Designing a minibinder against a Myxococcia LPP20-like protein

A leucine near the start of a helix sits at the center of this site, a hydrophobic side chain among mostly polar and charged neighbors. It belongs to the target, a lipoprotein LPP20-like domain-containing protein from Myxococcia. All the structures and outcomes here are computed predictions, and none has been measured.

Target sequence: MIRMFLKASALLSLGFLVACGGAAPAETTFPGAPGWYDNPIAGCGVGSAKHRGNRNLTKEAATSRARRDLAAQLKAKVQGMVKDYAAMGEAEGKEFSEELVTSVGRQIVDQTLVGTRVANSKLVGSEMYVNVCLDPATFADAFDKMNELDGKAREALKKRSQAEFADLDAQLAKIKGE

Starting binder, 63 residues: GLSPREQIFAILAKYYPGDEDLYDYVRAYVELSDEKAEEFLEYLLNGDGDSDDDEDFDFNFNQ

Structure prediction before any mutation:
Amino acid sequence: MIRMFLKASALLSLGFLVACGGAAPAETTFPGAPGWYDNPIAGCGVGSAKHRGNRNLTKEAATSRARRDLAAQLKAKVQGMVKDYAAMGEAEGKEFSEELVTSVGRQIVDQTLVGTRVANSKLVGSEMYVNVCLDPATFADAFDKMNELDGKAREALKKRSQAEFADLDAQLAKIKGE
Amino acid sequence: GLSPREQIFAILAKYYPGDEDLYDYVRAYVELSDEKAEEFLEYLLNGDGDSDDDEDFDFNFNQ
């Protein structure tokens, strides 16, 4: 009677049977987020969403978060670029007011986000991970359209913008299919 | 019955209750035109399992 508890030791093996006996170990070789999610490429925003039964909506939820992340990143970057140009040129005119910096930042972000696409998506368990990346040429070209800046400022900022994301396409090629 | 936009937001609330950032993202697109709302509704309905294809949807706010 007492030795029939040898089957009770099988209850401890149920921890392994929770991995659905005969299936691969419960732990995968790639638990958690992709590397490009944890260490975002400069010029990419990242986002994630749990898959709750609508795959297309899960993708859009993750994408909306990635776009918001990219927009915040770009806003801070562009405002810094405009302030640095003003400081470096010792320009202290009204065209570099706080309102100008904010307006240019918003316009550049808006133009750069047009046509951005999901660069990568990956479902890991029930979590979908997405990155959304700007096009460096679109970003640089947006400065040509900033009528609030004089031509010297537009050209200097465009040149700066080309250096800012020069590595983006190469970095994306390295992680493609990851 | 419900309009396309009402159906869209019912679906959003079903899967992501209280996700106001998602709602704002979708609203910005589907309020551009009735056609975009109808296209997006079809996209969401296909994600709920009556379609055998994984279609990419491209949010283009410049249109």
């Amino acid at each position: 009677m007492i030795r029939m508890f040898l089957k009770a030791s099988a209850l401890l093996s149920l921890g392994f049977l929770v991995a659905c006996g005969g299936a691969a170990p419960a732990e995968t070789t790639f638990p958690g987020a992709p590397g490009w999610y944890d260490n975002p490429i400069a010029g990419c925003g990242v986002g994630s969403a749990k898959h709750r039964g609508n795959r297309n909506l899960t993708k859009e939820a993750a994408t909306s978060r990635a776009r918001r992340d990219l927009a915040a990143q770009l806003k801070a970057k562009v405002q810094g670029m405009v302030k640095d140009y003003a400081a470096m040129g010792e320009a202290e005119g009204k065209e570099f007011s706080e309102e100008l910096v904010t307006s240019v930042g918003r316009q550049i972000v808006d133009q750069t986000l047009v046509g951005t696409r999901v660069a990568n998506s990956k479902l890991v368990g029930s979590e979908m991970y997405v990155n959304v990346c700007l096009d460096p040429a679109t970003f640089a070209d947006a400065f040509d359209k900033m009528n609030e800046l004089d031509g010297k400022a537009r050209e200097a900022l465009k040149k700066r913008s080309q250096a800012e994301f020069a590595d983006l396409d190469a970095q994306l090629a390295k992680i493609k299919g990851e | 019955g419900l309009s396309p936009r009402e159906q869209i937001f019912a679906i959003l609330a079903k899967y992501y209750p209280g996700d106001e950032d998602l709602y704002d993202y979708v609203r910005a697109y589907v309020e551009l035109s009735d056609e975009k709302a109808e296209e997006f509704l079809e996209y969401l309905l296909n994600g709920d399992g009556d379609s055998d294809d994984d279609e990419d949807f491209d949010f283009n706010f410049n249109q």

That leucine is target L57, and the starting binder surrounds it with L12, Y15, Y16, L22 and L44. On the target, a loop from H51 to N54 leads into the helix, which continues through E60, A61 and S64 to a group of arginines. Every mutation is in the binder, and each design is built on and compared with the template, meaning the best design so far.

Design 1 makes Y16Q and Q63E. Y16, in the loop after helix 1, hydrogen bonds to target T58 and the K50 backbone and lies against R52, L57 and A61, while terminal Q63 has no lasting contact. Relative to the starting template, this design is predicted to bind better. Q16 keeps target K50, L57 and A61, E63 stays free, and binder Y15 and Y25 lose hydrogen bonds, so the contacts don't explain the gain. Both mutations carry forward.

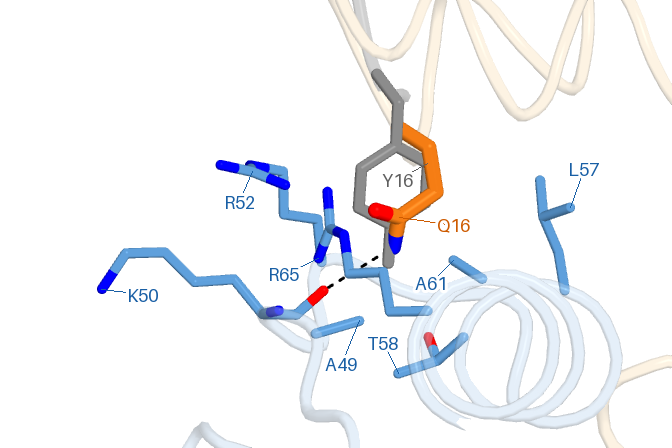
Y16Q, with the old side chain in gray, the new one in orange, and target residues including K50, L57 and A61 in blue. The close-ups each come from a single predicted structure, whose polar contacts are dashed; the description keeps to bonds found in a majority of the models.

Design 2 makes I11Q and Q16S. I11 in helix 1 grazes target N54 and L57, and Q16 holds target K50, L57 and A61. The prediction amounts to a large setback. No reliable binding pose emerges. Serine may be too short to replace glutamine, though I11Q could also be responsible.

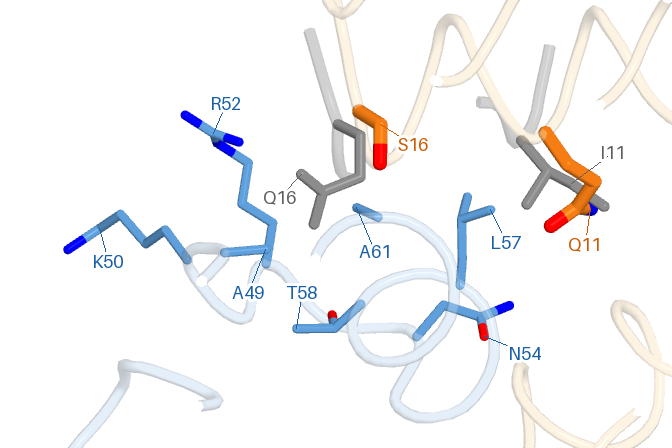
Q16S and I11Q near target K50, N54, L57 and A61.

Design 3 pairs Y15N with S51A. Y15 in helix 1 covers target R52, G53 and N54, while S51 in the binder's long tail has a backbone hydrogen bond with target R55. The prediction flags this one as probably looser than the template. N15 makes a backbone hydrogen bond with target R52 and touches L57, and A51 disengages. Either the uncovered target loop or the released tail could account for the loss.

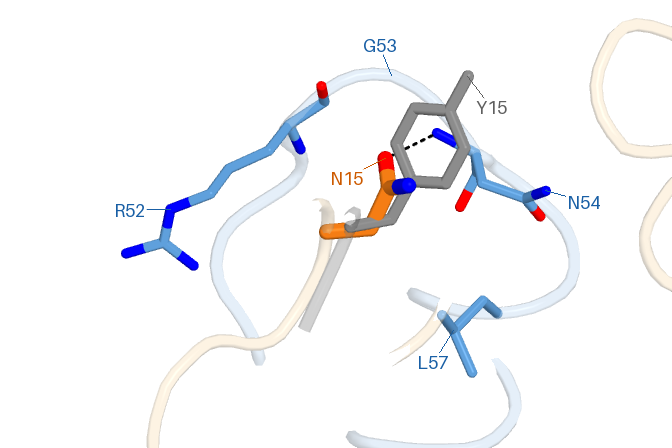
Y15N beside target R52, G53, N54 and L57.

Design 4 changes helix 3 with Y43L and G47Y. Y43 rests on target N56 and E60 and hydrogen bonds with both, and G47 pairs backbone to backbone with target R55. In the model, the combination seems to hurt binding badly. The binder cannot be placed with confidence. Leucine lacks the hydroxyl for target E60, and a ring at binder position 47 might add crowding.

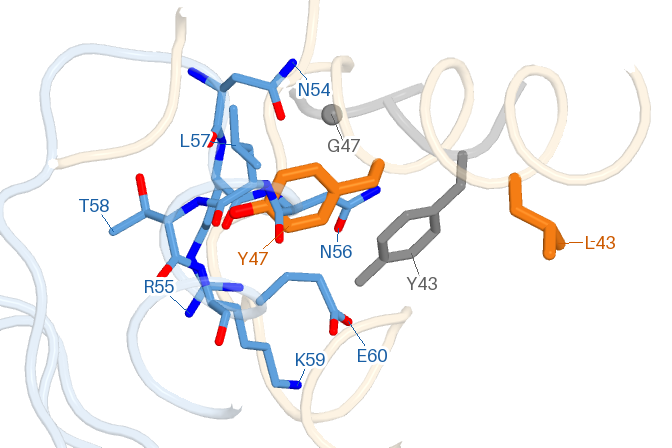
Y43L and G47Y, overlaid on the template's pose, near target R55, N56 and E60.

Design 5 tries L22W and D48V. L22 in helix 2 sits against target A61, and D48 in the tail only brushes target N54. There is reason to expect much weaker binding. The pose is unresolved. Tryptophan is plausibly too large for a spot so close to the target helix, but its effect isn't separated from that of D48V.

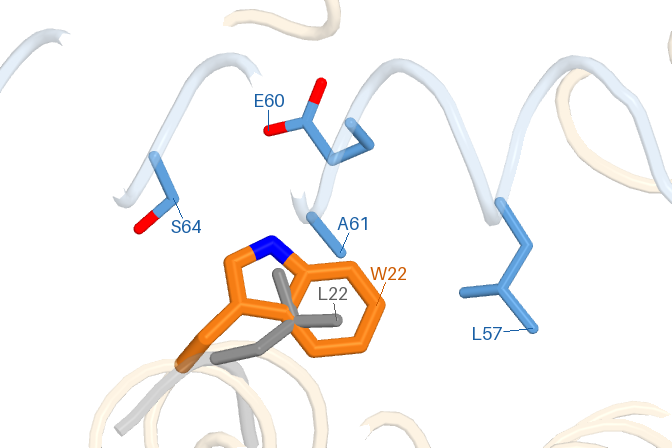
L22W among target L57, E60, A61 and S64.

Design 6 combines L22K and Y43L, replacing the leucine on target A61 and the tyrosine on target N56 and E60. For this binder, predicted association is strongly disfavored relative to the template. It docks differently, with K22 forming a salt bridge to target E60 and L43 moving to target A49, K50 and A61. A new charge pair apparently cannot make up for losing the original arrangement.

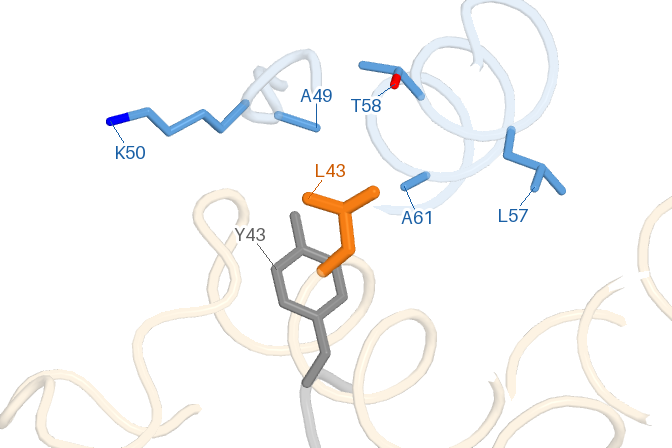
Y43L near target A49, K50 and A61, with the old binder overlaid on the new pose.

Design 7 makes Q16R and F57Y. Q16 bonds to the target K50 backbone, and F57 in the tail skims target E60. Compared with the template, this is expected to bind far worse. There is no dependable pose to inspect, but arginine would bring positive charge near target K50, R52 and R65, so repulsion is a reasonable guess.

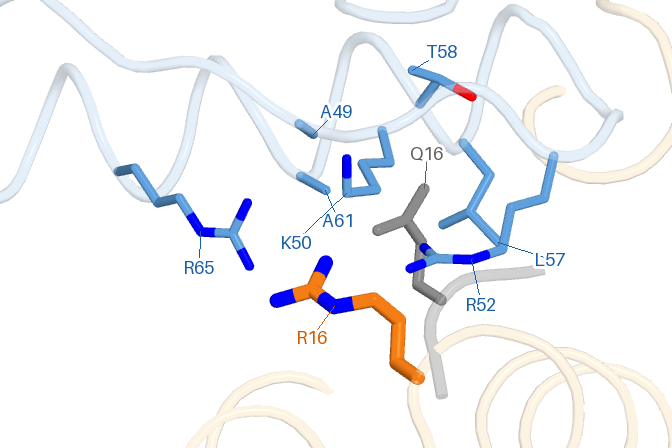
Q16R, overlaid on the template's pose, near target K50, R52 and R65.

Design 8 makes Q16Y and Y43K. Q16 contacts target K50, L57 and A61, while Y43 engages target N56 and E60. In summary, a large predicted setback. The model finds no convincing placement. Since the starting binder accommodates Y16, suspicion falls on Y43K: lysine complements the charge of target E60 but offers no flat ring for packing.

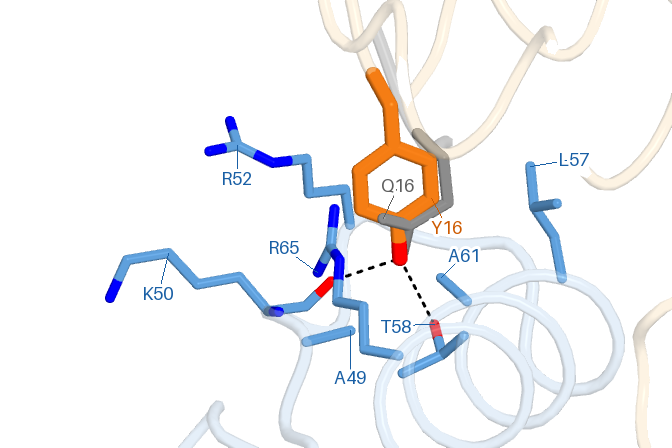
Q16Y near target K50, R52, L57 and T58.

Design 9 pairs L12V with D21N. L12 in helix 1 touches target L57, and D21 in helix 2 lies against target R68. As modelled, it is flagged as probably much looser than the template. Although both changes look conservative, the pose becomes uncertain. Valine may fall short of target L57, and asparagine gives up a negative charge beside the arginines without adding hydrophobic surface.

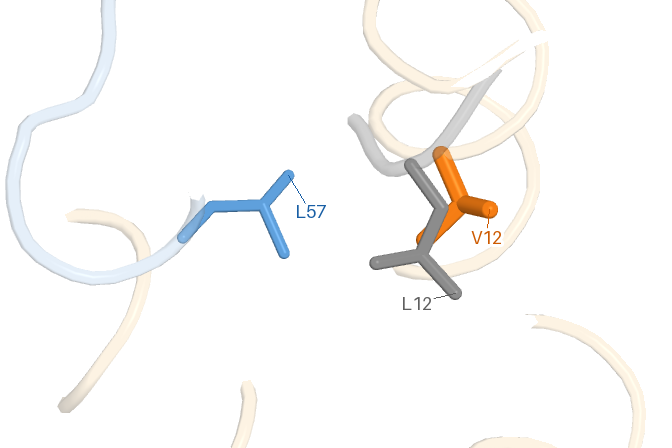
L12V beside target L57, overlaid on the template's pose.

Design 10 tries Q16V and E55K. Q16 has its hydrogen bond to target K50 and its packing against L57 and A61, whereas E55 in the tail has no regular partner. The mutations seem to hurt predicted binding severely. V16 retains only target L57, and K55 just reaches target N56. Valine's side chain cannot hydrogen bond, which likely matters, and the charge reversal may also suit this basic site poorly.

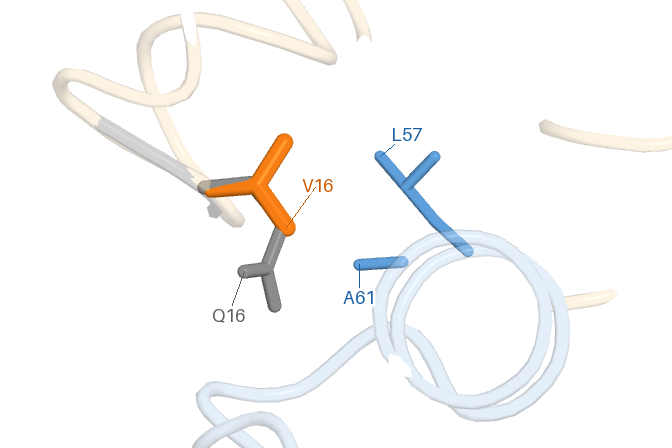
Q16V near target L57 and A61, with the old binder overlaid on the new pose.

Design 11 makes Y15M and E55D. Y15 spans target R52 through N54, and binder E55 makes no persistent contact. Binding can be expected to be much weaker. M15 touches target L57 in place of the loop, and D55 remains unengaged. As with Y15N, the likely cost is losing a broad ring across that loop.

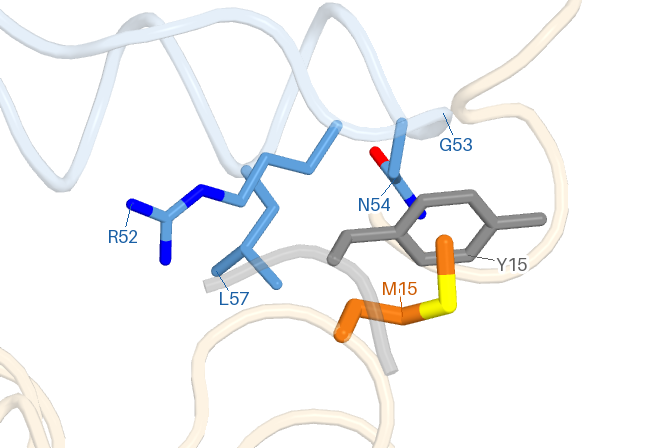
Y15M beside target R52, G53, N54 and L57.

Design 12 makes L12I and D21L, replacing the leucine on target L57 and the aspartate on target R68. Modelled association is favored over the template. I12 keeps target L57, L21 spreads across target S64, R65 and R68, and binder L22 regains target L57. Arginine has a hydrocarbon stem as well as a charged tip, and leucine may exploit those stems, though I12 could contribute too. Both mutations join the template.

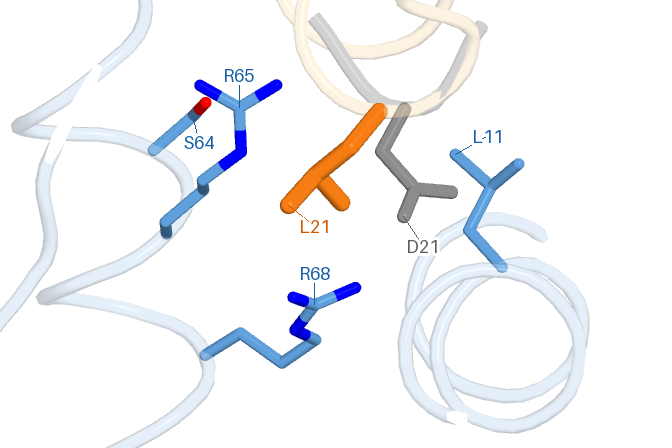
D21L near target S64, R65 and R68, with the old binder overlaid on the new pose.

Design 13 puts R27D and E31W into helix 2, where neither old residue consistently touches the target. Relative to the template, this is predicted to bind far worse. No trustworthy pose remains, and direct contacts don't explain why. The mutations might disturb the binder's own fold.

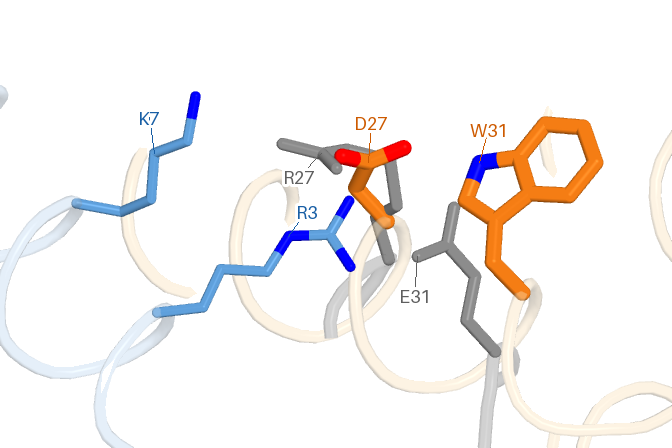
R27D and E31W, overlaid on the template's pose, with target R3 and K7.

Design 14 alters the tail with D48K and F61Y. D48 now hydrogen bonds to the target N54 backbone, and F61 has no stable contact. The computed result is a roughly neutral change. K48 only grazes target N54, Y61 stays free, and binder Y25 picks up target S64. The lost hydrogen bond appears dispensable, and the template stays as it is.

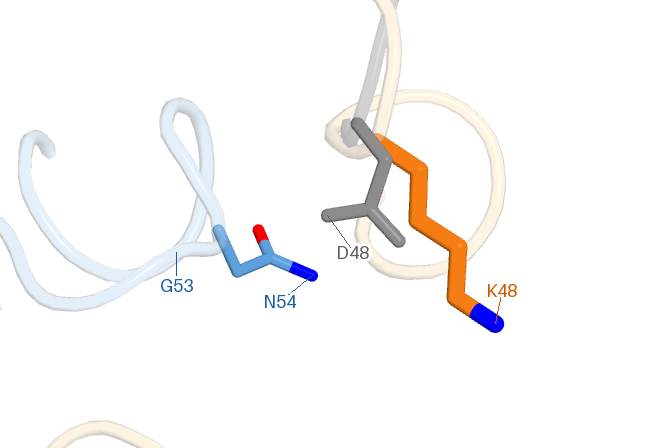
D48K beside target G53 and N54.

Design 15 combines Y15V and L21N. Y15 lies over target R52, G53 and N54, and L21 over target S64, R65 and R68. This one is flagged, with binding predicted to be far looser than the template's. The binder has no well-defined placement, perhaps because two patches suffer together: valine is too small to cover the loop, and asparagine is a poor match for arginine stems.

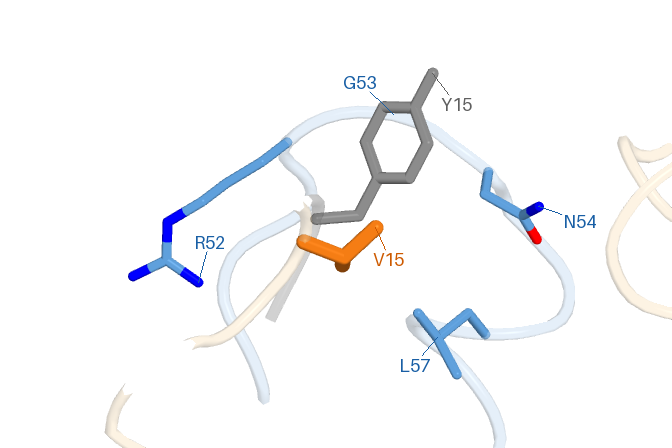
Y15V, overlaid on the template's pose, near target R52, G53 and N54.

Design 16 makes Q16Y and F57Y. In this template Q16 hydrogen bonds to target R52 and the K50 backbone and touches L57 and A61, while F57 brushes target E60. The pair seems to help binding in the model. Y16 keeps the bond to target K50, adds one to T58, and nestles against R52, L57, T58 and A61. Binder Y15 regains target L57, binder Y25 regains its hydrogen bond to target E60, and Y57 only skims target K59 and E60. The fuller fit of Y16 is the likely reason, but design 1 improves while removing it, so the accompanying mutations or the changed template must matter. Both mutations are kept.

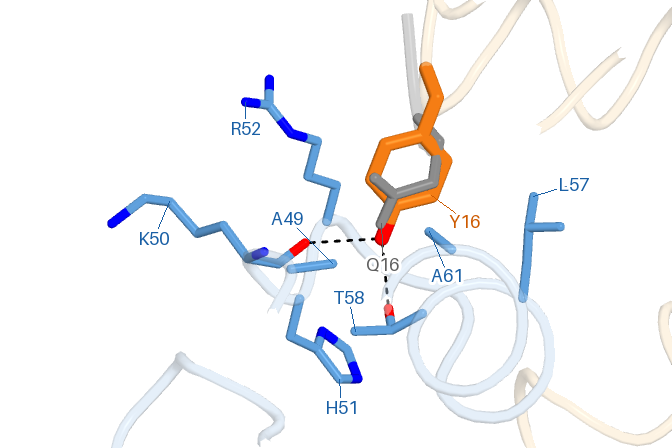
Q16Y among target K50, R52, L57, T58 and A61.

Design 17 tries G47E and D50E. G47 has its backbone hydrogen bond with target R55, and D50 in the tail has no steady partner. There is reason to expect binding that is neither much stronger nor much weaker. E47 preserves the bond and leans on target N54, while E50 lightly meets target R55. A backbone interaction can survive a new side chain, so glycine is apparently not required. Neither mutation is kept.

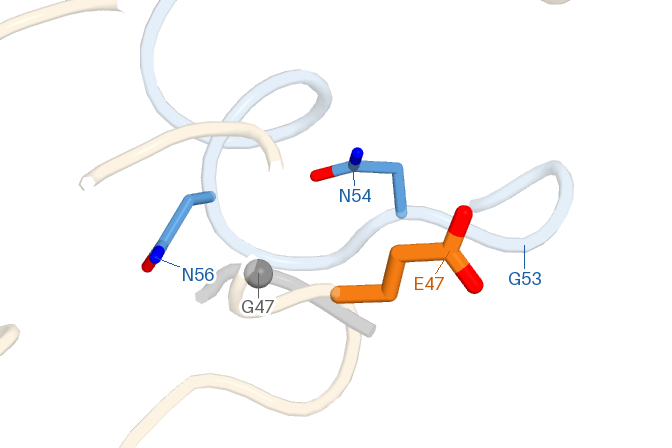
G47E near target G53, N54 and N56.

Design 18 makes Y43N and F61E. Y43 packs and hydrogen bonds at target N56 and E60, and F61 grazes target V114. Predicted association is strongly disfavored relative to the template. The pose shifts, N43 keeps only the backbone hydrogen bond with target N56, E61 has no lasting contact, and binder F59 leaves target E60. Losing the tyrosine's ring and hydroxyl is the likeliest cause.

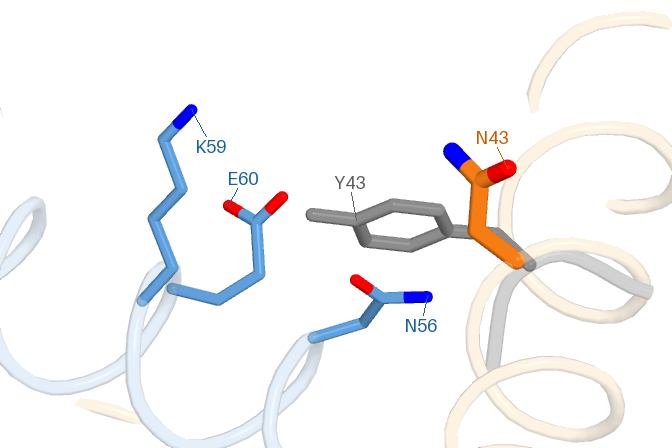
Y43N beside target N56, K59 and E60.

The best overall is design 16, which has a confidently modelled interface and is predicted to bind far better than the start. It carries L12I, D21L, F57Y and Q63E, with position 16 back at tyrosine.

Final binder: GLSPREQIFAIIAKYYPGDELLYDYVRAYVELSDEKAEEFLEYLLNGDGDSDDDEDYDFNFNE

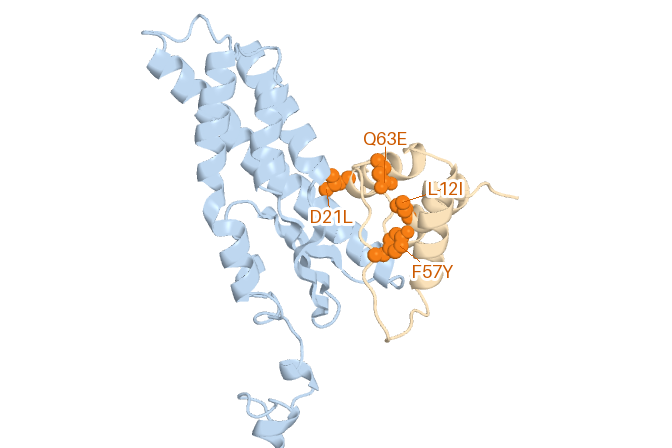
The final complex, with the target pale blue, the binder pale orange, and side chains that differ from the start as orange spheres.

Because the mutations come in pairs, preferences at single positions are inferences. The predictions favor enclosing target L57 with aliphatic side chains at binder positions 12, 22 and 44, together with a tyrosine at 15 that covers the target loop. Binder position 16 does best with tyrosine or glutamine, either of which can pack against target L57 and A61 while hydrogen bonding to the K50 backbone. Around target E60, the favored design places binder Y25 and Y43 as hydrogen bond donors, supported by F40 and F59. At the target's arginines, it combines packing from binder L21 with a salt bridge from binder D19 to target R65.

The predictions argue against replacing binder Y15 or Y43, and cast doubt on serine, valine or arginine at 16, tryptophan or lysine at 22, valine at 12 and asparagine at 21. Binder positions 27 and 31 deserve care despite lacking steady contacts. The most room for variation appears to be at the end of helix 3 and in parts of the tail, provided the packing around target L57 and E60 stays intact.